# Side-chain replacements in a minibinder against endoribonuclease YbeY

The binder covers a surface of bacterial YbeY made up of one face of a helix, adjoining strands and a long loop. It is a 68-residue minibinder with two helices.

Target sequence: MIKECELFHMLQKISFQIICKNKKYPSEKEMKQWIKAAFPPKKSMQLNVRLVTPKEIQNLNRIYRGKNKTTDILSFPFQTPKTLKSNFKGDIVLCPTEVNFAAKKQKKNLKAHWAHLLVHGTLHLLDFEHDTVDGARKMMSHEIKILNSFGIPNPY

Starting binder sequence: GDEYYLELMERHYEGAQEEFSELEEKVEKVKGSDSEEAKKLKKQKKELEKFIKKFKKKLDKYKEKLSQ

Predicted structure:
Amino acid sequence: MIKECELFHMLQKISFQIICKNKKYPSEKEMKQWIKAAFPPKKSMQLNVRLVTPKEIQNLNRIYRGKNKTTDILSFPFQTPKTLKSNFKGDIVLCPTEVNFAAKKQKKNLKAHWAHLLVHGTLHLLDFEHDTVDGARKMMSHEIKILNSFGIPNPY
Amino acid sequence: GDEYYLELMERHYEGAQEEFSELEEKVEKVKGSDSEEAKKLKKQKKELEKFIKKFKKKLDKYKEKLSQ
């Protein structure tokens, strides 16, 4: 039993690249908790989280989406043919400056807003392949359930 | 920015190559078989190979742009 729990932790790997050091963001422990709650149980999952400046995320948004403007989050799913499943799901890139500004403007609790974005981004990486879940309604319902387990109110 | 995106693309390319190697091993285990499973694996290998070649062209094109 204890070995089985430890094995799942080894199979679920979240890497962090923190580029913007002088900005407020949740601890890596907190971010891992929210992301792992979005993972299917007993499934090997790997992803990378990168926290970047407004200039970097604007550049990435231009390269990836063709939009030359800042944004709060970008998702880069690992793409293979749909018939193949990979343990590595891709990258989530966030800009703490933009995330924190949005939370303040919307008068939302900072940690609650971060949790929402990380869960949402993770579910998008998982659902990008469209292998188990259909419809935005089902994804939104799953999102709300995960956030509620952390005491975070429905963000919608 | 550009350096991270190149690194991201290279990681995705390497990941796809690892998936291909695993698929090659599975196809070798069914070598000589005409089962539906064997046909499916051979088709998946062919699809992944085409995907990797297309992705490599995109990666090389991006590297070329960055060198200018």
């Amino acid at each position: 039993m204890i070995k089985e729990c430890e094995l799942f932790h080894m199979l679920q790997k979240i890497s962090f690249q923190i580029i913007c050091k002088n900005k407020k963001y949740p601890s890596e422990k907190e971010m891992k908790q929210w992301i792992k709650a979005a993972f299917p149980p007993k499934k090997s999952m790997q992803l990378n989280v990168r926290l970047v400046t407004p200039k970097e995320i604007q550049n990435l948004n231009r390269i990836y989406r063709g939009k030359n403007k800042t944004t709060d989050i970008l998702s880069f799913p690992f793409q293979t043919p749909k018939t193949l499943k990979s343990n590595f799901k891709g990258d989530i890139v966030l800009c703490p400056t933009e995330v924190n500004f949005a939370a303040k403007k919307q008068k939302k609790n900072l940690k609650a807003h971060w949790a929402h974005l990380l869960v949402h981004g993770t579910l998008h990486l998982l659902d990008f392949e469209h292998d188990t879940v259909d419809g935005a309604r089902k994804m939104m319902s799953h999102e709300i359930k995960i956030l509620n387990s952390f005491g975070i109110p429905n963000p919608y | 920015g550009d350096e991270y995106y190149l690194e991201l693309m290279e990681r995705h390319y390497e990941g796809a190559q690892e998936e291909f190697s695993e698929l090659e091993e599975k196809v070798e285990k069914v070598k000589g078989s005409d089962s539906e499973e064997a046909k499916k694996l051979k088709k998946q290998k062919k699809e992944l190979e085409k995907f990797i070649k297309k992705f490599k062209k995109k990666l090389d094109k991006y590297k070329e742009k960055l060198s200018q």

All structures and effects on binding described here come from calculation, not experiment. Each variant is compared with the parent, the best design up to that point. Replaced residues belong to the binder, and the partners they contact belong to the target.

## 1. Y5→M/E19→R

In helix 1, Y5 packs against target L60, I63, Y64 and F76, and E19 hydrogen-bonds to S86. The variant is a far poorer predicted binder. M5 loses Y64, R19 only grazes the loop, and the binder's N-terminal backbone bonds to target E56 and N59 disappear. Methionine may cover this hydrophobic patch less well than a ring.

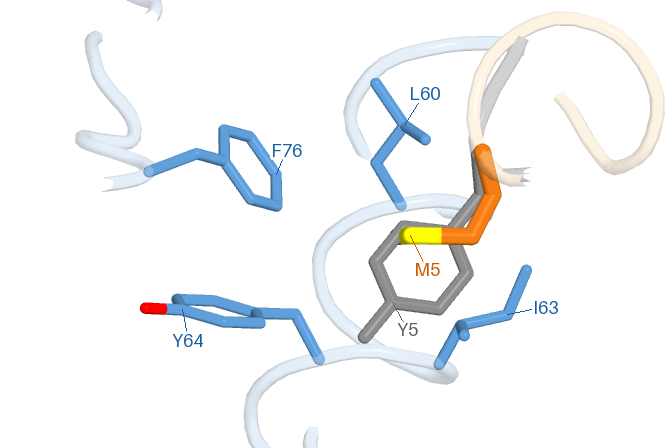
Y5→M beside target L60, I63, Y64 and F76, with the old side chain gray, the new one orange and target residues blue. Dashes in these pictures mark polar contacts in a single prediction; some don't hold up in repeat predictions, and the text doesn't count them.

## 2. Y4→W/E47→D

Y4 rests on target R50, L60 and V93 and hydrogen-bonds to D91, while E47, in helix 2, skims P81 and T83. The pair is expected to enhance affinity and is carried forward. W4 adds packing on F76 and D91, and its hydrogen bond shifts to Q17. The shorter D47 packs on P81 and bonds to T83. Either improved fit could be responsible.

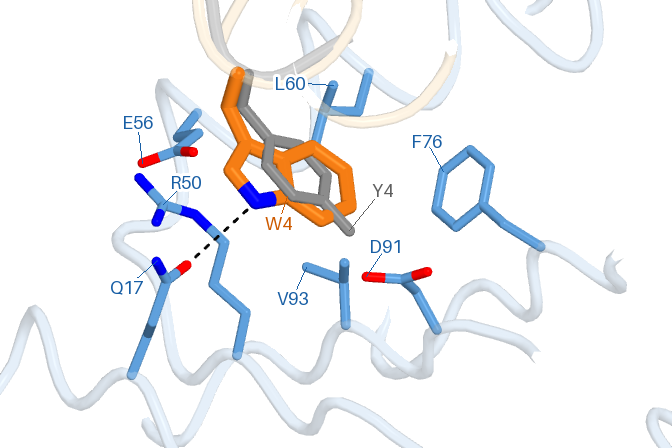
Y4→W among target Q17, R50, L60, F76, D91 and V93.

## 3. G15→L/E22→K/E64→A

G15 scarcely meets target F78 and K89, and E22 and E64 have no lasting partners. The calculation favors this variant, which becomes the parent. L15 packs on F78 and F88, and binder H12 regains contact with F88. Covering these aromatic rings with a nonpolar side chain is the likeliest gain, since K22 and A64 remain off the interface.

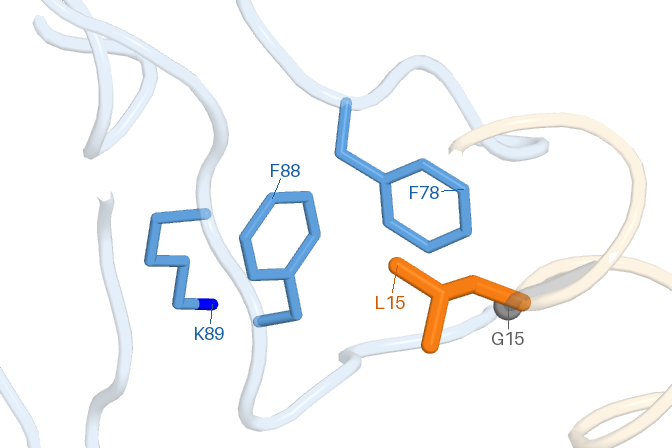
G15→L beside target F78, F88 and K89.

## 4. H12→I/L15→I

Both original residues contact target F78 and F88, and H12 also hydrogen-bonds to D91. The replacements are expected to reduce affinity sharply. The binder cannot be placed reliably, so new contacts are unknown. Two β-branched side chains may fit poorly here.

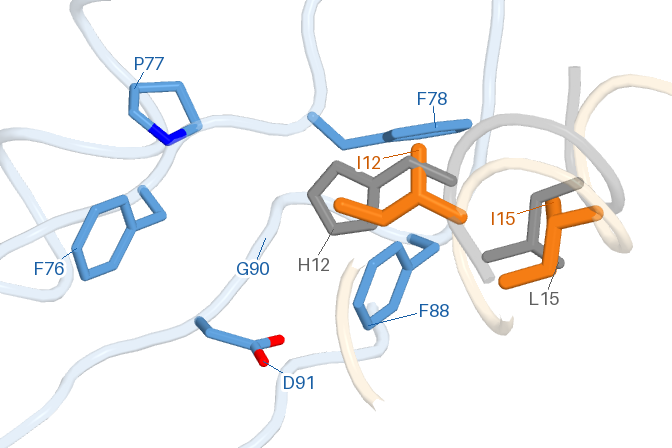
H12→I/L15→I near target F78, F88 and D91.

## 5. H12→N/K40→R/L48→N

H12 spans target F78, F88 and D91, K40 has no steady partner, and L48 lies on P81 and L84. This combination is disfavored by the calculation. N12 keeps only F78, and R40 stays unengaged. N48 retains both contacts, but placing a polar amide against nonpolar loop residues may be costly.

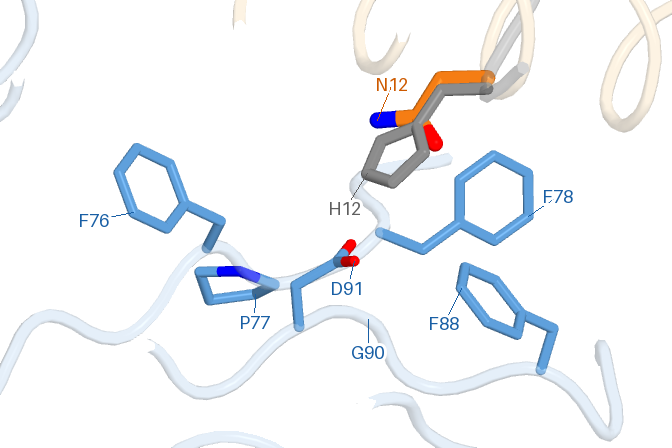
H12→N near target F78, F88 and D91.

## 6. D2→E/W4→Y/L15→G

D2 forms a salt bridge with target R62 and a backbone bond to N59, W4 occupies the site around L60 and V93, and L15 covers F78 and F88. The result is a poorer predicted binder. E2 preserves both interactions, whereas Y4 gives up Q17 and F76. G15 uncovers the phenylalanines and binder H12 loses F88 and D91, plausibly the main penalty.

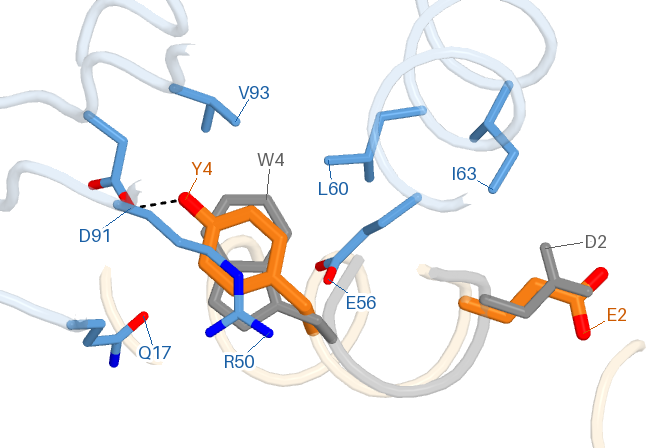
W4→Y/D2→E with target Q17, R50, L60, I63 and D91.

## 7. L15→F/E19→R

L15 sits against target F78 and F88, and E19 bonds to S86. Replacing them is expected to reduce affinity. F15 keeps both partners, while R19 bonds instead to the K85 backbone. The bulkier ring or the reversed charge could be responsible.

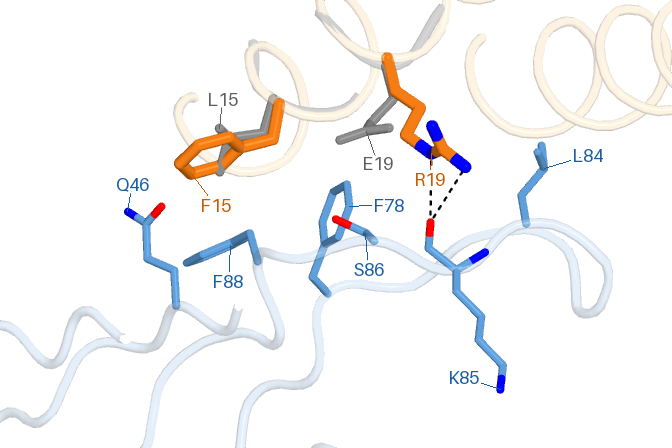
L15→F/E19→R beside target F78, K85, S86 and F88.

## 8. R11→E/L15→F

R11 forms a salt bridge with target D91, one turn from L15 and its phenylalanine partners. The calculation strongly disfavors the variant and yields no dependable binding geometry. Glutamate would put like charges together at D91, although F15 may also contribute.

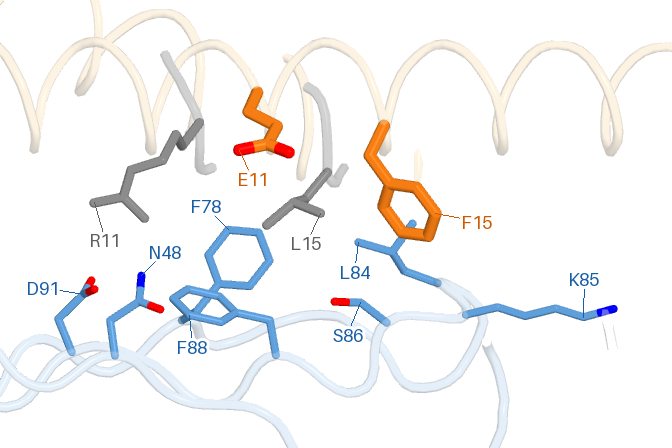
L15→F/R11→E near target F78, F88 and D91.

## 9. W4→Q/L8→M/Y62→L

W4 packs across the target's strands and L60, L8 touches F76 and D91, and Y62 rests on I63. Predicted affinity is greatly reduced. Q4 contacts only E56, M8 keeps its partners, and L62 hardly reaches I63. Loss of the broad aromatic surface at position 4 probably dominates.

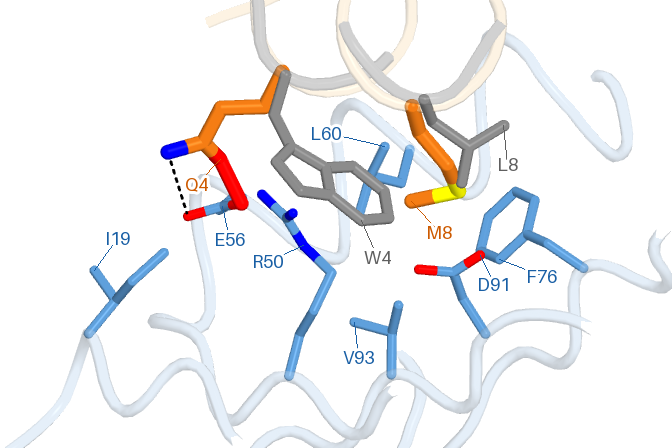
W4→Q/L8→M among target R50, E56, L60, F76, D91 and V93.

## 10. L8→A/L15→M

L8 lies on target F76 and D91, and L15 on F78 and F88. Predicted affinity is essentially unchanged, and the parent is retained. A8 makes no steady contact, while M15 keeps both phenylalanines. Leucine at 8 seems dispensable, unless the flexible methionine compensates.

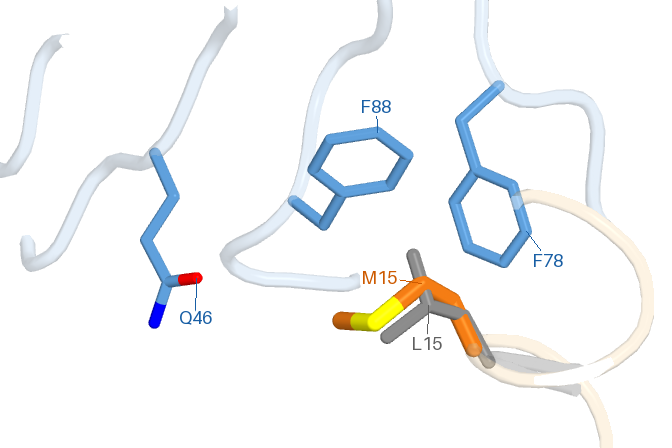
L15→M beside target F78 and F88.

## 11. W4→Y/L23→I

W4 bonds to target Q17 and packs on neighbors including F76, while L23 touches L84. The calculation rates variant and parent about equally, so the parent stays. Y4 holds R50, L60 and V93 and bonds to D91, and I23 keeps L84. Either aromatic residue appears adequate at position 4.

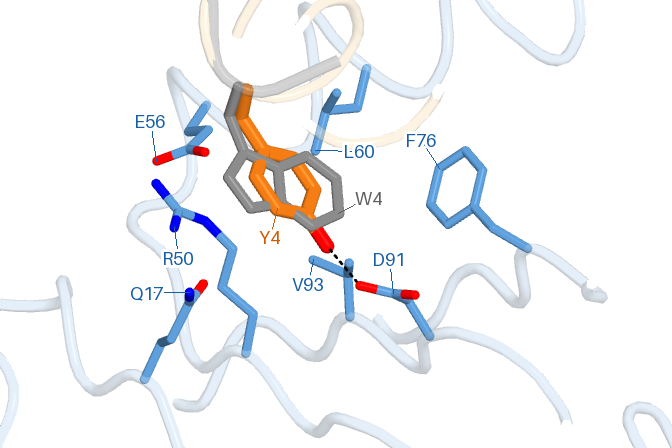
W4→Y among target Q17, R50, L60, F76, D91 and V93.

## 12. H12→N/Y62→F

H12 contacts target F78, F88 and D91, and Y62 packs on I63. Little change in affinity is expected, and neither replacement is kept. N12 retains only F78 and F62 just brushes I63, but binder R11 picks up F88. This tolerance suggests that N48, rather than N12, hurt variant 5.

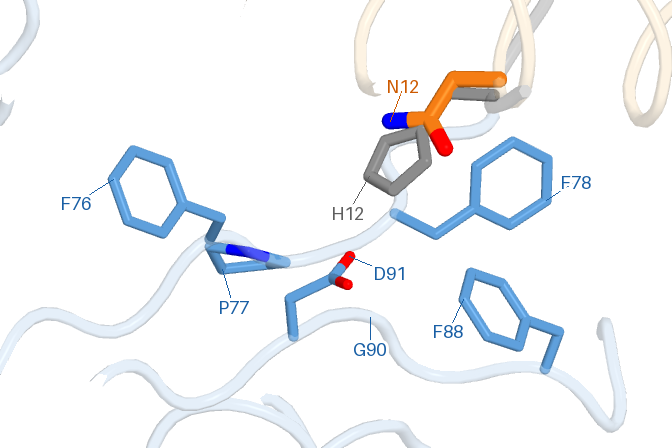
H12→N with target F78, F88 and D91.

## 13. D2→Q/R11→Y

D2 pairs with target R62 and bonds to N59, and R11 pairs with D91. This is a much poorer predicted binder. Q2 settles on I63 and Y11 on F88, while binder W4 loses Q17 and D91. The new packing apparently cannot make up for both salt bridges.

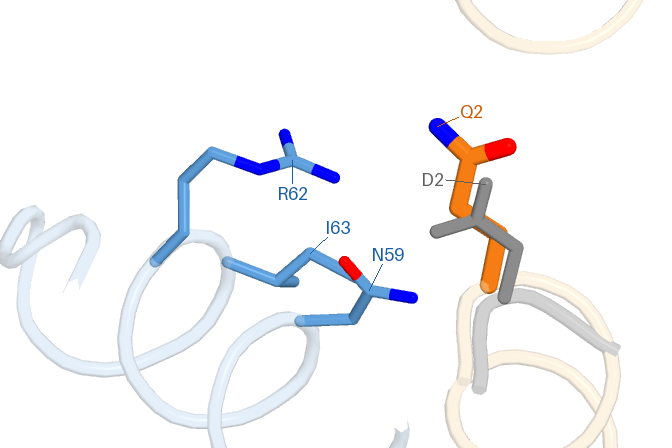
D2→Q beside target N59, R62 and I63.

## 14. Y5→T/D47→A/F51→M

Y5 covers target I63, Y64 and F76, D47 touches P81, and F51 lies on T80 and P81. The set is heavily disfavored by the calculation. A47 and M51 maintain their loop contacts, but T5 reaches only L60 and I63, and binder W4 loses F76 and D91. As in variant 1, removing the ring at position 5 is the suspected cause.

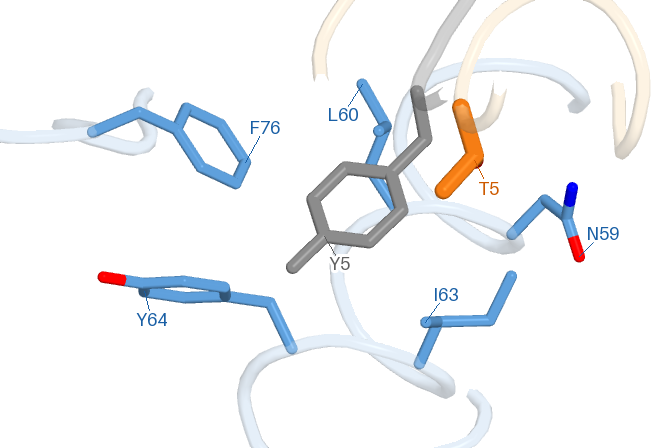
Y5→T beside target L60, I63, Y64 and F76.

## 15. G1→E/E19→M/F51→Y

G1 lightly touches the target helix, E19 bonds to S86, and F51 packs on T80 and P81. The variant is a comparable predicted binder and is not adopted. E1 only skims N59, M19 packs on F78, T80 and S86, and Y51 bonds to the Q79 backbone. Binder H12 loses F88 and D91, perhaps offsetting these gains.

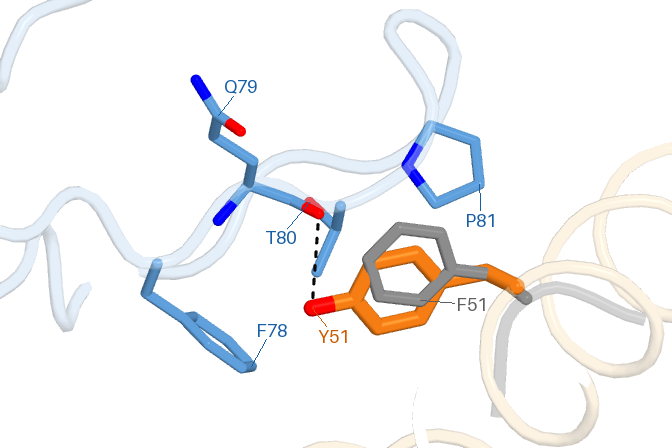
F51→Y along target F78, Q79, T80 and P81.

## 16. R11→K/H12→N/L15→F

Together, the three original residues engage target D91, F78 and F88. A large reduction in affinity is expected. No trustworthy complex emerges, leaving the cause uncertain. Lysine preserves the charge, but altering three neighbors may exceed what this patch tolerates.

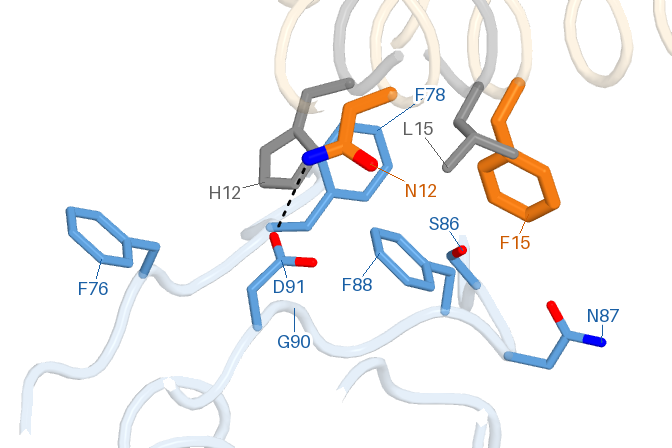
H12→N/L15→F near target F78, F88 and D91.

## 17. D2→T/L15→V/L48→W

D2 engages target N59 and R62, L15 meets F78 and F88, and L48 touches P81 and L84. The calculation disfavors these replacements. T2 forfeits both polar interactions, V15 keeps its partners, and W48 extends to F78 and T80. The added packing may not repay the losses at position 2 or the shorter side chain at 15.

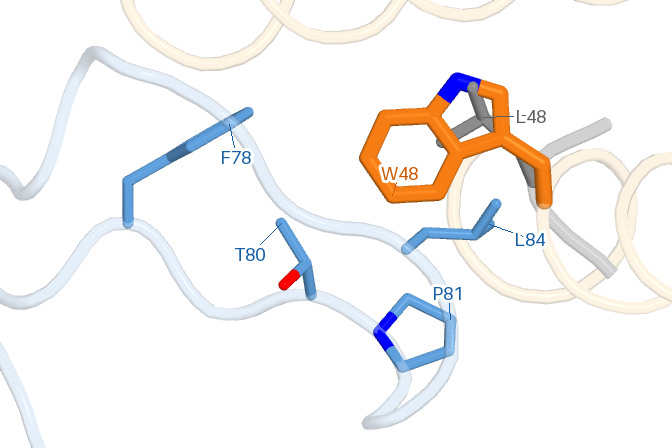
L48→W beside target F78, T80, P81 and L84.

## 18. D47→N/F51→Q/Y62→W

In helix 2, D47 and F51 pack on target P81, F51 also on T80, and Y62 on I63. The variant is a poorer predicted binder. All three new residues keep these partners, so contacts alone offer no explanation. Polar glutamine may suit the proline less well than phenylalanine.

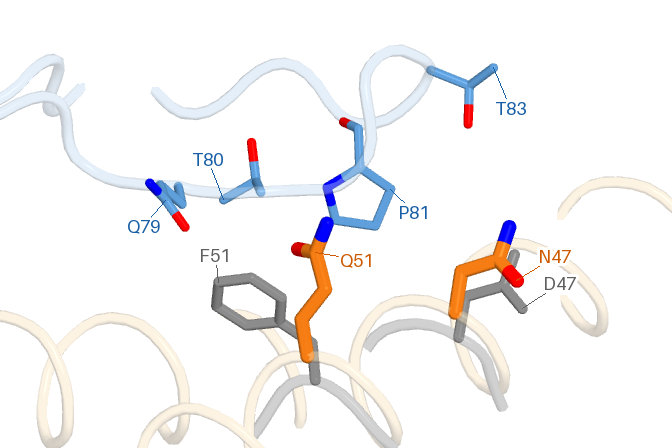
F51→Q/D47→N along target Q79, T80, P81 and T83.

## Final design and target preferences

Variant 3, carrying Y4→W/G15→L/E22→K/E47→D/E64→A, is the best overall. It is a far better predicted binder than the starting design, with a confidently modelled interface.

Final binder sequence: GDEWYLELMERHYELAQEEFSKLEEKVEKVKGSDSEEAKKLKKQKKDLEKFIKKFKKKLDKYKAKLSQ

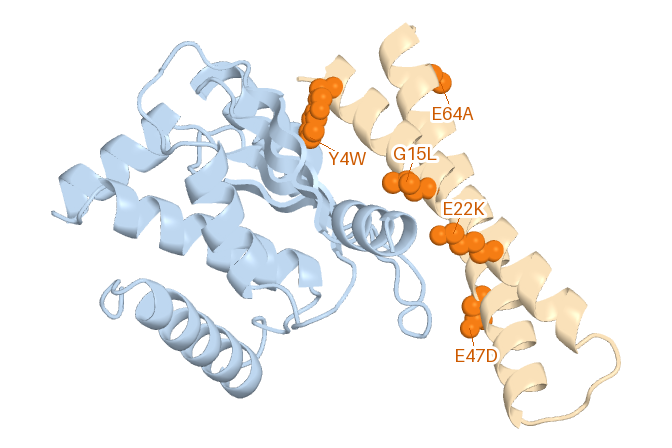
The final complex, with the target pale blue, the binder pale orange and side chains that differ from the start as orange spheres.

Because every variant combines replacements, individual preferences are inferred. Along binder helix 1, the predictions favor tryptophan or tyrosine at 4, over target R50, L60 and V93, and tyrosine at 5, against I63, Y64 and F76. They favor leucine or methionine at 15, on F78 and F88, along with an acid at 2 facing R62 and arginine at 11 facing D91. In helix 2, leucine at 48 and an aromatic residue at 51 suit the target loop around P81. Binder positions 8, 12 and 23 appear more forgiving.

The calculations argue against removing the rings at 4 or 5, losing the charges at 2 or 11, and placing polar amides at 48 or 51. Glycine, phenylalanine and β-branched residues at 15 appear only in disfavored variants or, for glycine, in designs since surpassed, and are best avoided.